# Side-chain preferences at the interface of a minibinder with phospholipase A2

The target was phospholipase A2, with the sequence: MKGLLMLVWFLAYNVPAVPGSLLDLKSMIEKVTGKPALENYGFYGCYCGWGGHGTPMDGTDWCCWKHDRCYAQLEMQDCDVLTQAYRYRVTRGFVVCEHGSRCQRQLCACDQKFVYCLKRNVRSYNPLYQYYPNFLCT

The starting design was a 94-residue minibinder: NEEKRKLLKKAEEEMEKLKELMEVKVDKKEAKEKGEKEEDVKEVAFKKVLKFGKARGIDDEKKARAFVELIFELLQKKYEKFKEGFEKLKKELQ

Here is the predicted structure of the unmutated complex.
Amino acid sequence: MKGLLMLVWFLAYNVPAVPGSLLDLKSMIEKVTGKPALENYGFYGCYCGWGGHGTPMDGTDWCCWKHDRCYAQLEMQDCDVLTQAYRYRVTRGFVVCEHGSRCQRQLCACDQKFVYCLKRNVRSYNPLYQYYPNFLCT
Amino acid sequence: NEEKRKLLKKAEEEMEKLKELMEVKVDKKEAKEKGEKEEDVKEVAFKKVLKFGKARGIDDEKKARAFVELIFELLQKKYEKFKEGFEKLKKELQ
Repeated sequence: MKGLLMLVWFLAYNVPAVPGSLLDLKSMIEKVTGKPALENYGFYGCYCGWGGHGTPMDGTDWCCWKHDRCYAQLEMQDCDVLTQAYRYRVTRGFVVCEHGSRCQRQLCACDQKFVYCLKRNVRSYNPLYQYYPNFLCT
Repeated sequence: NEEKRKLLKKAEEEMEKLKELMEVKVDKKEAKEKGEKEEDVKEVAFKKVLKFGKARGIDDEKKARAFVELIFELLQKKYEKFKEGFEKLKKELQ
């Protein structure tokens, strides 16, 4: 069960101070898409937040598939993708990753690519996939 | 045919895991008086969320509980969709 306890920890950092990589991701998603991150993307399709098998359902789910792979590559390089905080700004819809360690810059880049992908696919977002039962993923 | 039966078996396993999480949540109310058995997943999650927040300068018990409540509400919605998908799959197998 990949996502449930991780999602509990995901929102642990949603209070007004201080970071974890998941709080930075949540904030970035919300600033770029305008949608609440956990509600809209926490359980979506086959790859957003929960699952990890089958063919992604649509463009939004493909964004999550690519993001999962981006994180996997960083984990192989000993980056703590769940807790490593980074700094970023959003300027006129563009994400600017600020200076930091290699892990901080690469993690911010994974999240940057992800939120741009989500934004490009926002018009095709399908509420029927919001809580998609993962065993149907083939 | 064999592959559909394997999928149904996997679906039953995943639904049972989700159901167990929901039952632990319910059991908290009945097992409260005996030294607070720390088997309640929701209470364990709350304590972890609060501990992580305190380590980062955030000591807000109400926010930590609201966060945990939101996650379990979303888990319930996911479970209801699992049930719907499972019943549809069973019907397609006759």

The site spanned a largely hydrophobic stretch near the target's N-terminus (L7 to K26), a central patch (L38, E39, F43 and W50) and an aromatic-rich C-terminal segment (Y131 to F135). The starting binder met these surfaces mainly through helix 4, with further contacts from helices 1 and 3. All structures and binding outcomes described here were predicted computationally, not measured.

## Helices 3 and 4 across the site

The first mutant, F52→I with L74→D, ranked far worse than the starting design. Binder F52 had rested against target Y13, and binder L74 among target L38, E39, F43 and Y131. The mutant could not be placed reliably, so its contacts were unknown, but putting a carboxylate among nonpolar side chains and beside a glutamate was plausibly costly.

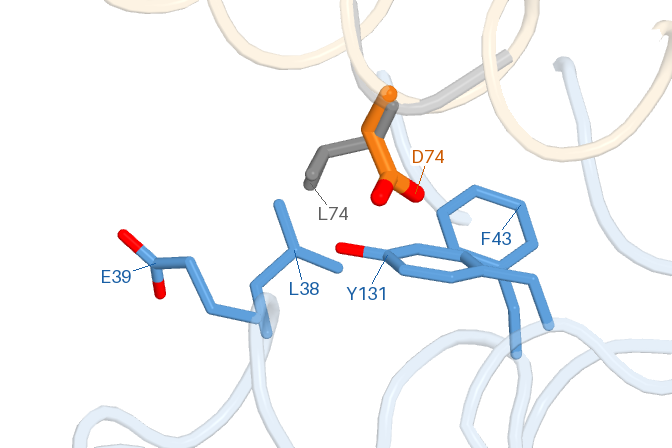
L74→D overlaid on the earlier pose near target L38, E39, F43 and Y131, with the old side chain gray, the new one orange and target residues blue. These views use one predicted model apiece and draw its polar contacts as dashes; the discussion ignores those that don't recur across predictions.

G53→F with F86→Y came out ahead in the prediction and became the working design. The glycine in helix 3 had made no consistent contact, whereas the phenylalanine reached target L23. The pose shifted, and binder R56 gained a salt bridge to target D24. Position 86 only grazed target F135 with either ring, which pointed to helix 3 as the likelier source of the gain, although neither substitution was tested alone.

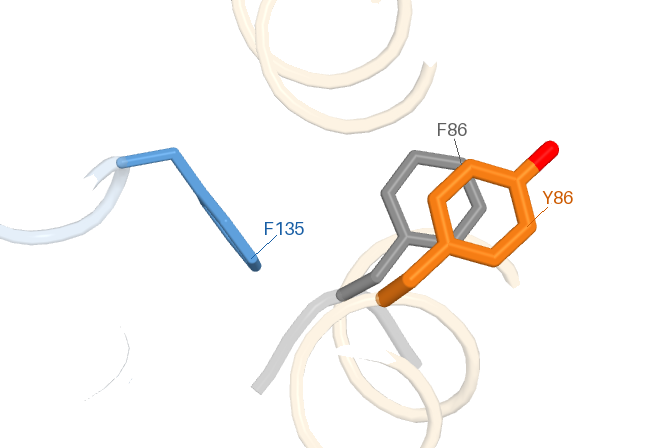
F86→Y beside target F135.

The pair K81→L and L89→Q was computed to be strongly unfavorable. Binder K81 had lain against target Y131, while binder L89 had merely brushed target F135. No dependable pose emerged to show which change mattered.

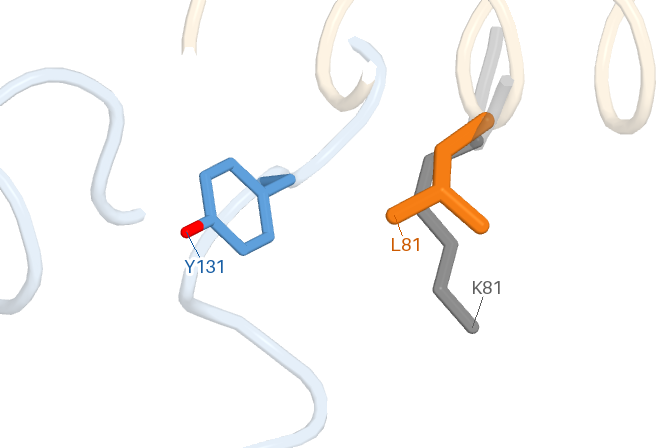
K81→L beside target Y131.

L74→D combined with F82→H scored below the working design. The aspartate formed hydrogen bonds to target Y131 and the backbone of E39, but gave up the leucine's contact with target L38. The histidine stayed against target P133 and F135 and hydrogen-bonded to the backbone of N134. These new bonds apparently did not repay the cost of taking polar groups out of water.

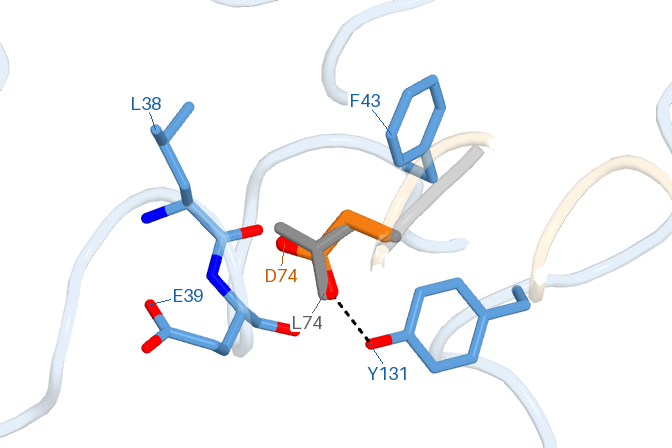
L74→D among target L38, E39, F43 and Y131.

Together, F52→Y and L70→A were expected to reduce affinity sharply. Binder F52 had no stable partner in the working pose, while binder L70 leaned on target E39. Shortening the leucine may have removed support for helix 4, but the mutant's placement was too uncertain to confirm this.

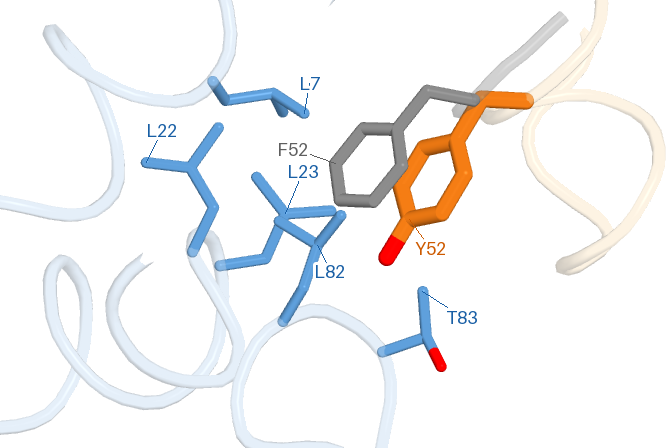
F52→Y overlaid on the earlier pose, with target L7, L22, L23, L82 and T83.

The mutant carrying L18→I and F53→V ranked worse. Isoleucine preserved the contact of position 18 with target W50. Valine, however, no longer reached target L23, and the salt bridge from binder R56 to target D24 disappeared, although binder F67 picked up target L11. This suggested that the large ring at position 53 had helped to set helix 3 in place.

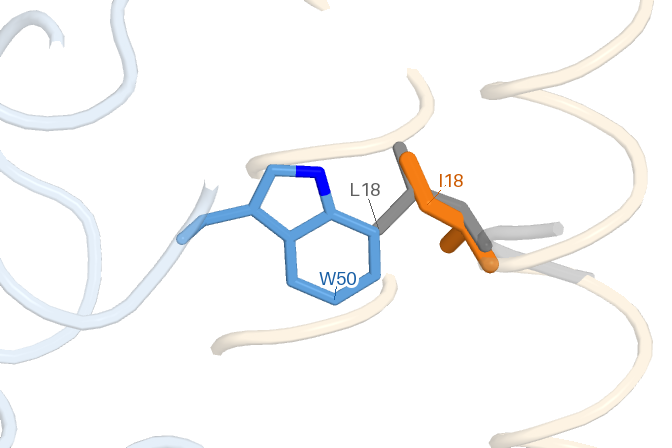
L18→I beside target W50.

## The target's C-terminal segment and N-terminal helices

E23→K with F82→M scored above the working design, and both substitutions were carried forward. Binder position 23, in a loop, made no lasting contact with either charge. Methionine kept the contacts with target P133 and F135 but not N134. Elsewhere, binder K10 reached target F135 and binder A55 met target V18, while binder K78 lost its hydrogen bond to the backbone of target F43. A flexible nonpolar chain may have fitted position 82 better than a ring, though an indirect effect of the charge reversal remained possible.

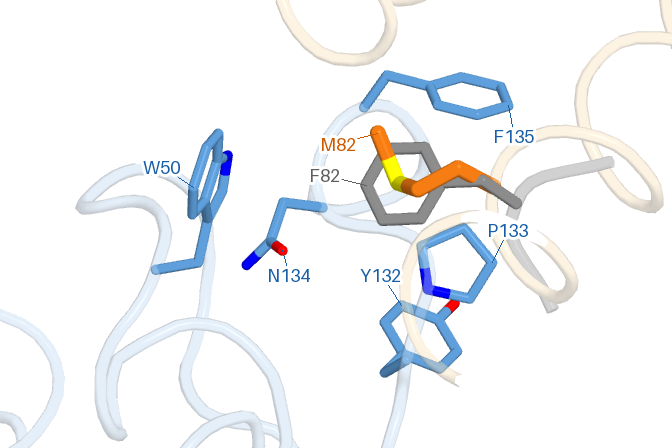
F82→M with target W50, Y132, P133, N134 and F135.

A11→V with I71→Y came out far behind in the prediction. Binder A11 had sat against target F135, and binder I71 against target V8 and L11. Both substitutions added bulk at existing contacts, so crowding was a reasonable inference, but there was no trustworthy pose to examine.

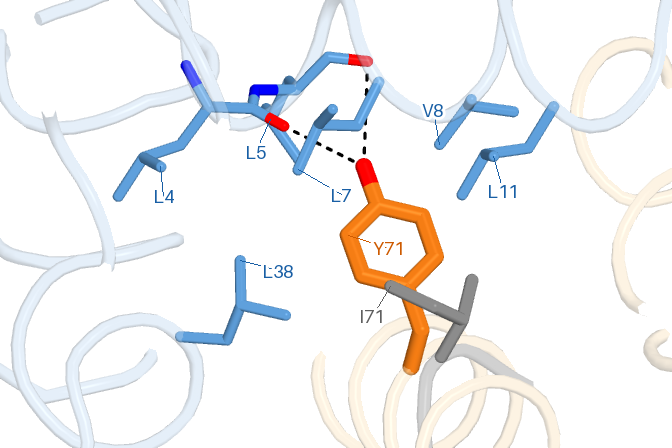
I71→Y among target L4, L5, L7, V8, L11 and L38.

Pairing A11→V with R56→Y was computed to be highly unfavorable. The arginine had bridged to target D24, hydrogen-bonded to the backbone of G20 and lain along L23, and tyrosine could not supply its charge. Neither mutant containing A11→V gave a reliable pose, which cast suspicion on the valine without isolating it.

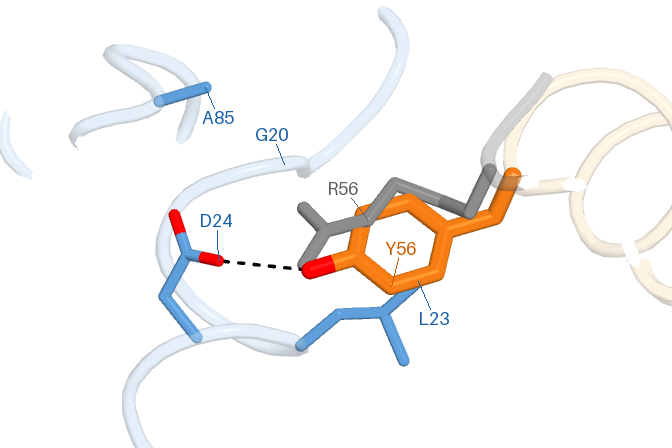
R56→Y with target G20, L23, D24 and A85.

K77→T with M82→V was expected to enhance affinity, and this mutant became the working design. Both shorter side chains kept their partners, threonine on target Y131 and valine on target P133 and F135. Binder E14 gained a hydrogen bond to the backbone of target N134, and binder K25 settled against target A12 with a backbone-to-backbone hydrogen bond. Binder K10 and K78 released target F135 and W50, respectively. Compact residues on helix 4 may have let the rest of the binder seat more closely.

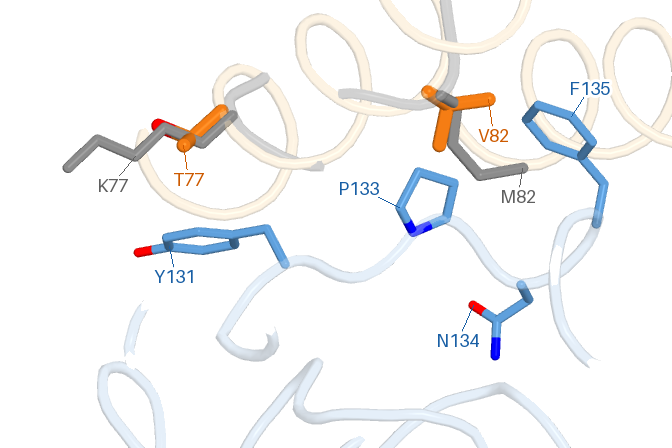
M82→V and K77→T with target Y131, P133, N134 and F135.

## Helix 1 and the hydrophobic contacts of helix 3

E20→Q with F52→L ranked about level with the working design and was not adopted. Binder position 20 skimmed target Y13 in both forms. Binder F52, by now lying among target F10, L11, V18 and P19, gave way to a leucine that met target L23 instead. Binder K25 and A55 lost their packing against target A12 and V18, respectively. The alternative hydrophobic contact may have compensated, though the contacts did not fully explain the tie.

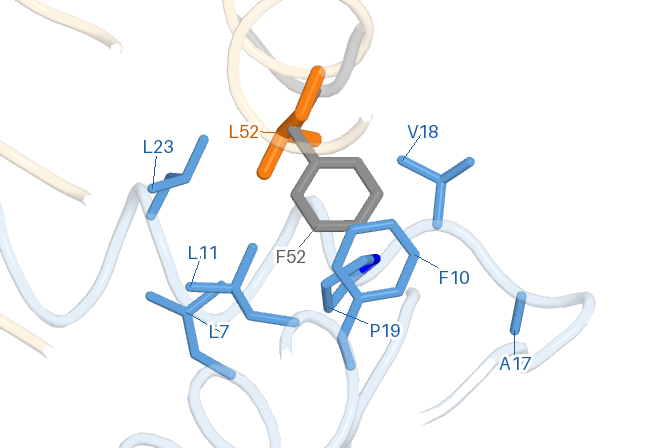
F52→L with target L7, F10, L11, A17, V18, P19 and L23.

The combination of K10→F and G85→V scored below the working design. The new phenylalanine, like the lysine, hardly reached target F135, whereas the valine engaged target P133 and F135. Further nonpolar contacts appeared with target L7, L23 and F43, but binder K25 lost its hold on target A12 and Y13. Added packing seemed to have come at the expense of the binder's loop.

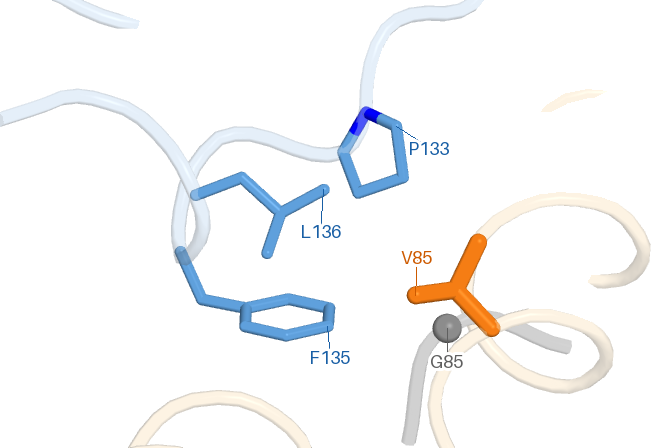
G85→V beside target P133, F135 and L136.

E14→Y with F52→L was computed to be unfavorable. Tyrosine lay against target W50, N134 and F135 but lacked the glutamate's hydrogen bonds to the backbone of the latter two. The leucine touched target V18 and L23, and binder K25 parted from target A12. Since F52→L had been tolerated in the preceding mutant, losing the glutamate was the more probable cause.

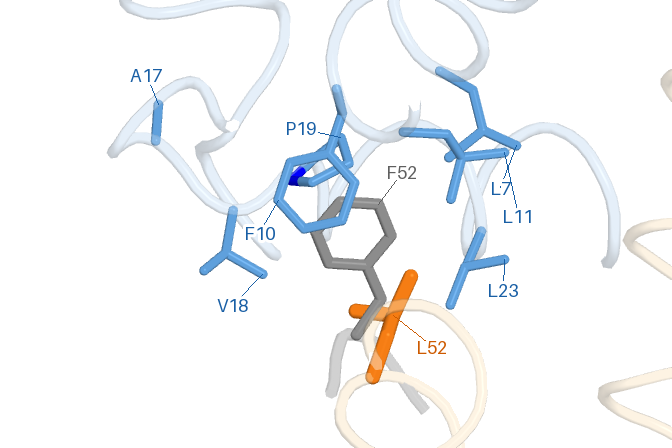
F52→L amid target L7, F10, L11, A17, V18, P19 and L23.

## Helix 4 from the central patch to the aromatic segment

K17→I with L70→S came out behind in the prediction. Isoleucine maintained the lysine's contact with target W50. Binder L70 had covered target L38 and E39, whereas serine scarcely reached E39. New contacts from binder L21 to target W9 and from binder I71 to target L38 did not make up the difference. As with the earlier alanine, the result was consistent with a need for nonpolar bulk at position 70.

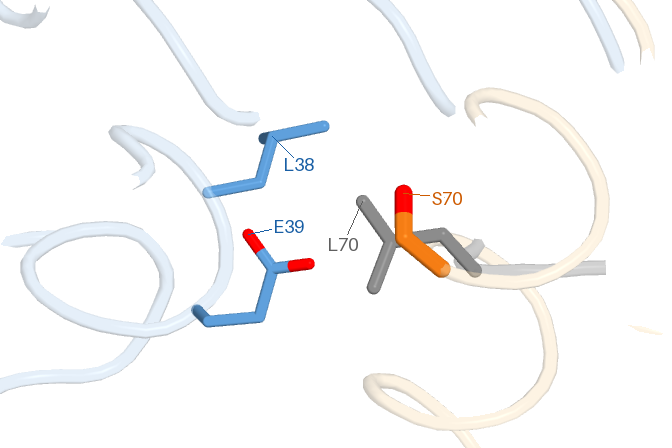
L70→S beside target L38 and E39.

The mutant bearing R56→W and I71→Y ranked worse. Tryptophan stayed against target G20 and L23 but made neither the backbone hydrogen bond nor the salt bridge to target D24. Tyrosine retained the contacts with target V8 and L11, while binder F52 lost target L11 and V18. The missing polar bonds offered a likely explanation, although the tyrosine could have contributed.

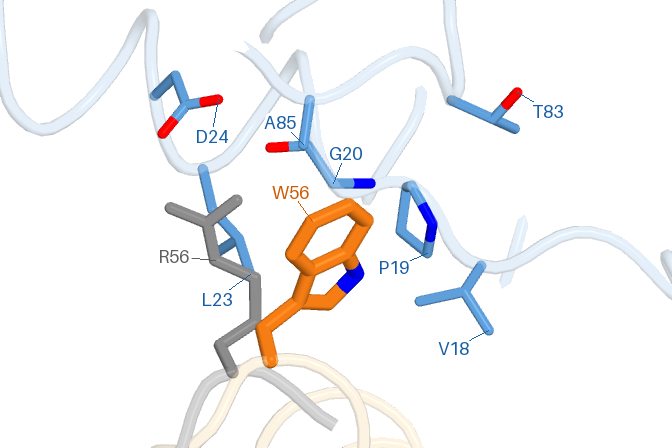
R56→W with target V18, P19, G20, L23, D24, T83 and A85.

F52→A with L74→V left predicted affinity essentially unchanged, and the working design was retained. Alanine made only glancing contact with target V18 and L23, and binder K25 left target A12 and Y13. Valine kept target L38 and E39 and exchanged Y131 for F43, which binder L75 also reached. The ring at position 52 thus appeared dispensable, unless better packing around the valine masked its loss.

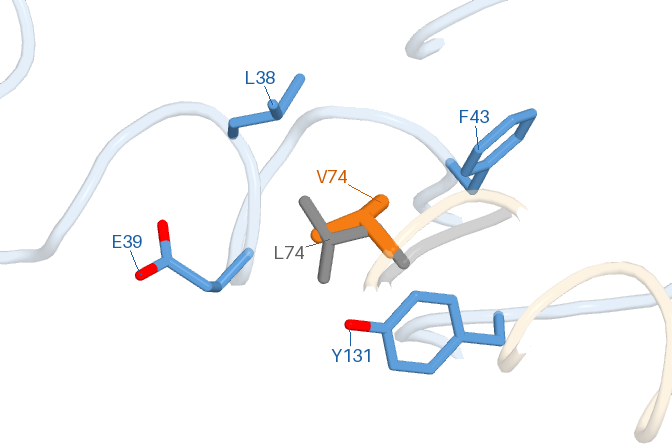
L74→V among target L38, E39, F43 and Y131.

D27→I with K81→L scored far below the working design. Isoleucine removed the hydrogen bond from the binder's loop to target N14, the pose moved, and binder K25 lost target A12 and Y13. Leucine still touched target Y131, so the visible damage lay in the loop. However, both mutants containing K81→L had fared very poorly, suggesting that the lysine offered something beyond packing.

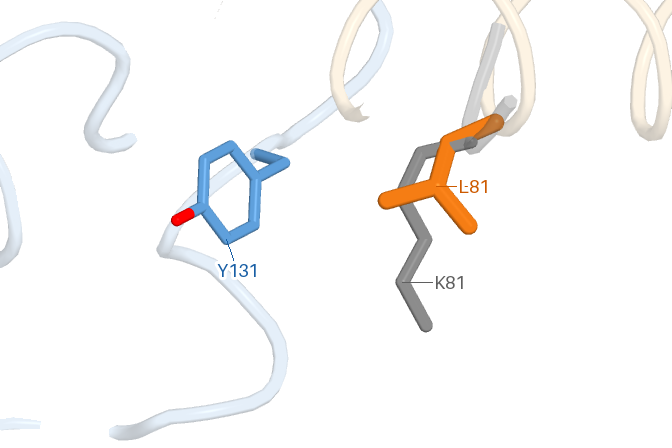
K81→L next to target Y131.

K17→I with V82→F was expected to reduce affinity substantially. Isoleucine again lay on target W50, while phenylalanine kept target F135 but lost P133. Despite some new contacts elsewhere, the hydrogen bonds from binder E14 to target N134 and from binder K25 to target A12 both disappeared. K17→I had accompanied a milder decline earlier, so the ring at position 82 probably contributed by disturbing how the binder sat.

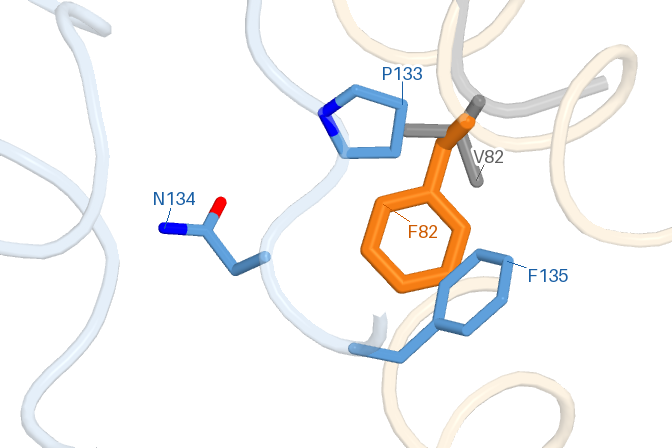
V82→F beside target P133, N134 and F135.

## The interface as a whole

The best design carried E23→K, G53→F, K77→T, F82→V and F86→Y. It ranked far better than the start, and its interface was predicted with confidence.

Its sequence was: NEEKRKLLKKAEEEMEKLKELMKVKVDKKEAKEKGEKEEDVKEVAFKKVLKFFKARGIDDEKKARAFVELIFELLQTKYEKVKEGYEKLKKELQ

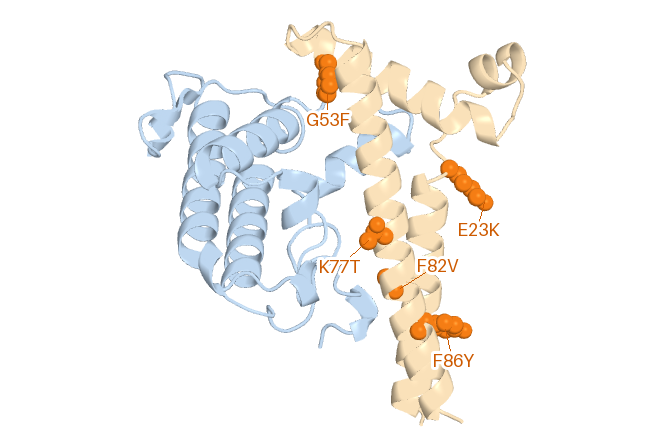
The final complex, with the target pale blue, the binder pale orange and side chains differing from the start shown as orange spheres.

The predictions favored a binder whose helix 4 presented aliphatic side chains to target V8, L11, L38 and E39: leucine at position 70, isoleucine at 71, and leucine or valine at 74. Against the target's C-terminal segment, they favored compact binder residues at positions 11, 77 and 82, together with K81 and the hydrogen-bonding K78, which was never varied. Polar anchors completed the interface, with binder R56 paired to target D24, binder E14 to the backbone of target N134 and F135, and binder K25 and D27 to target A12 and N14. On helix 3, position 52 tolerated smaller nonpolar residues, while phenylalanine was preferred at 53, although it made no steady contact in the final pose.

Because substitutions came in pairs, these preferences remained inferences. On that footing, the predictions argued against aspartate at binder position 74, small residues at 70, added bulk at 11, a ring at 82, leucine at 81, and aromatic replacements for E14 or R56.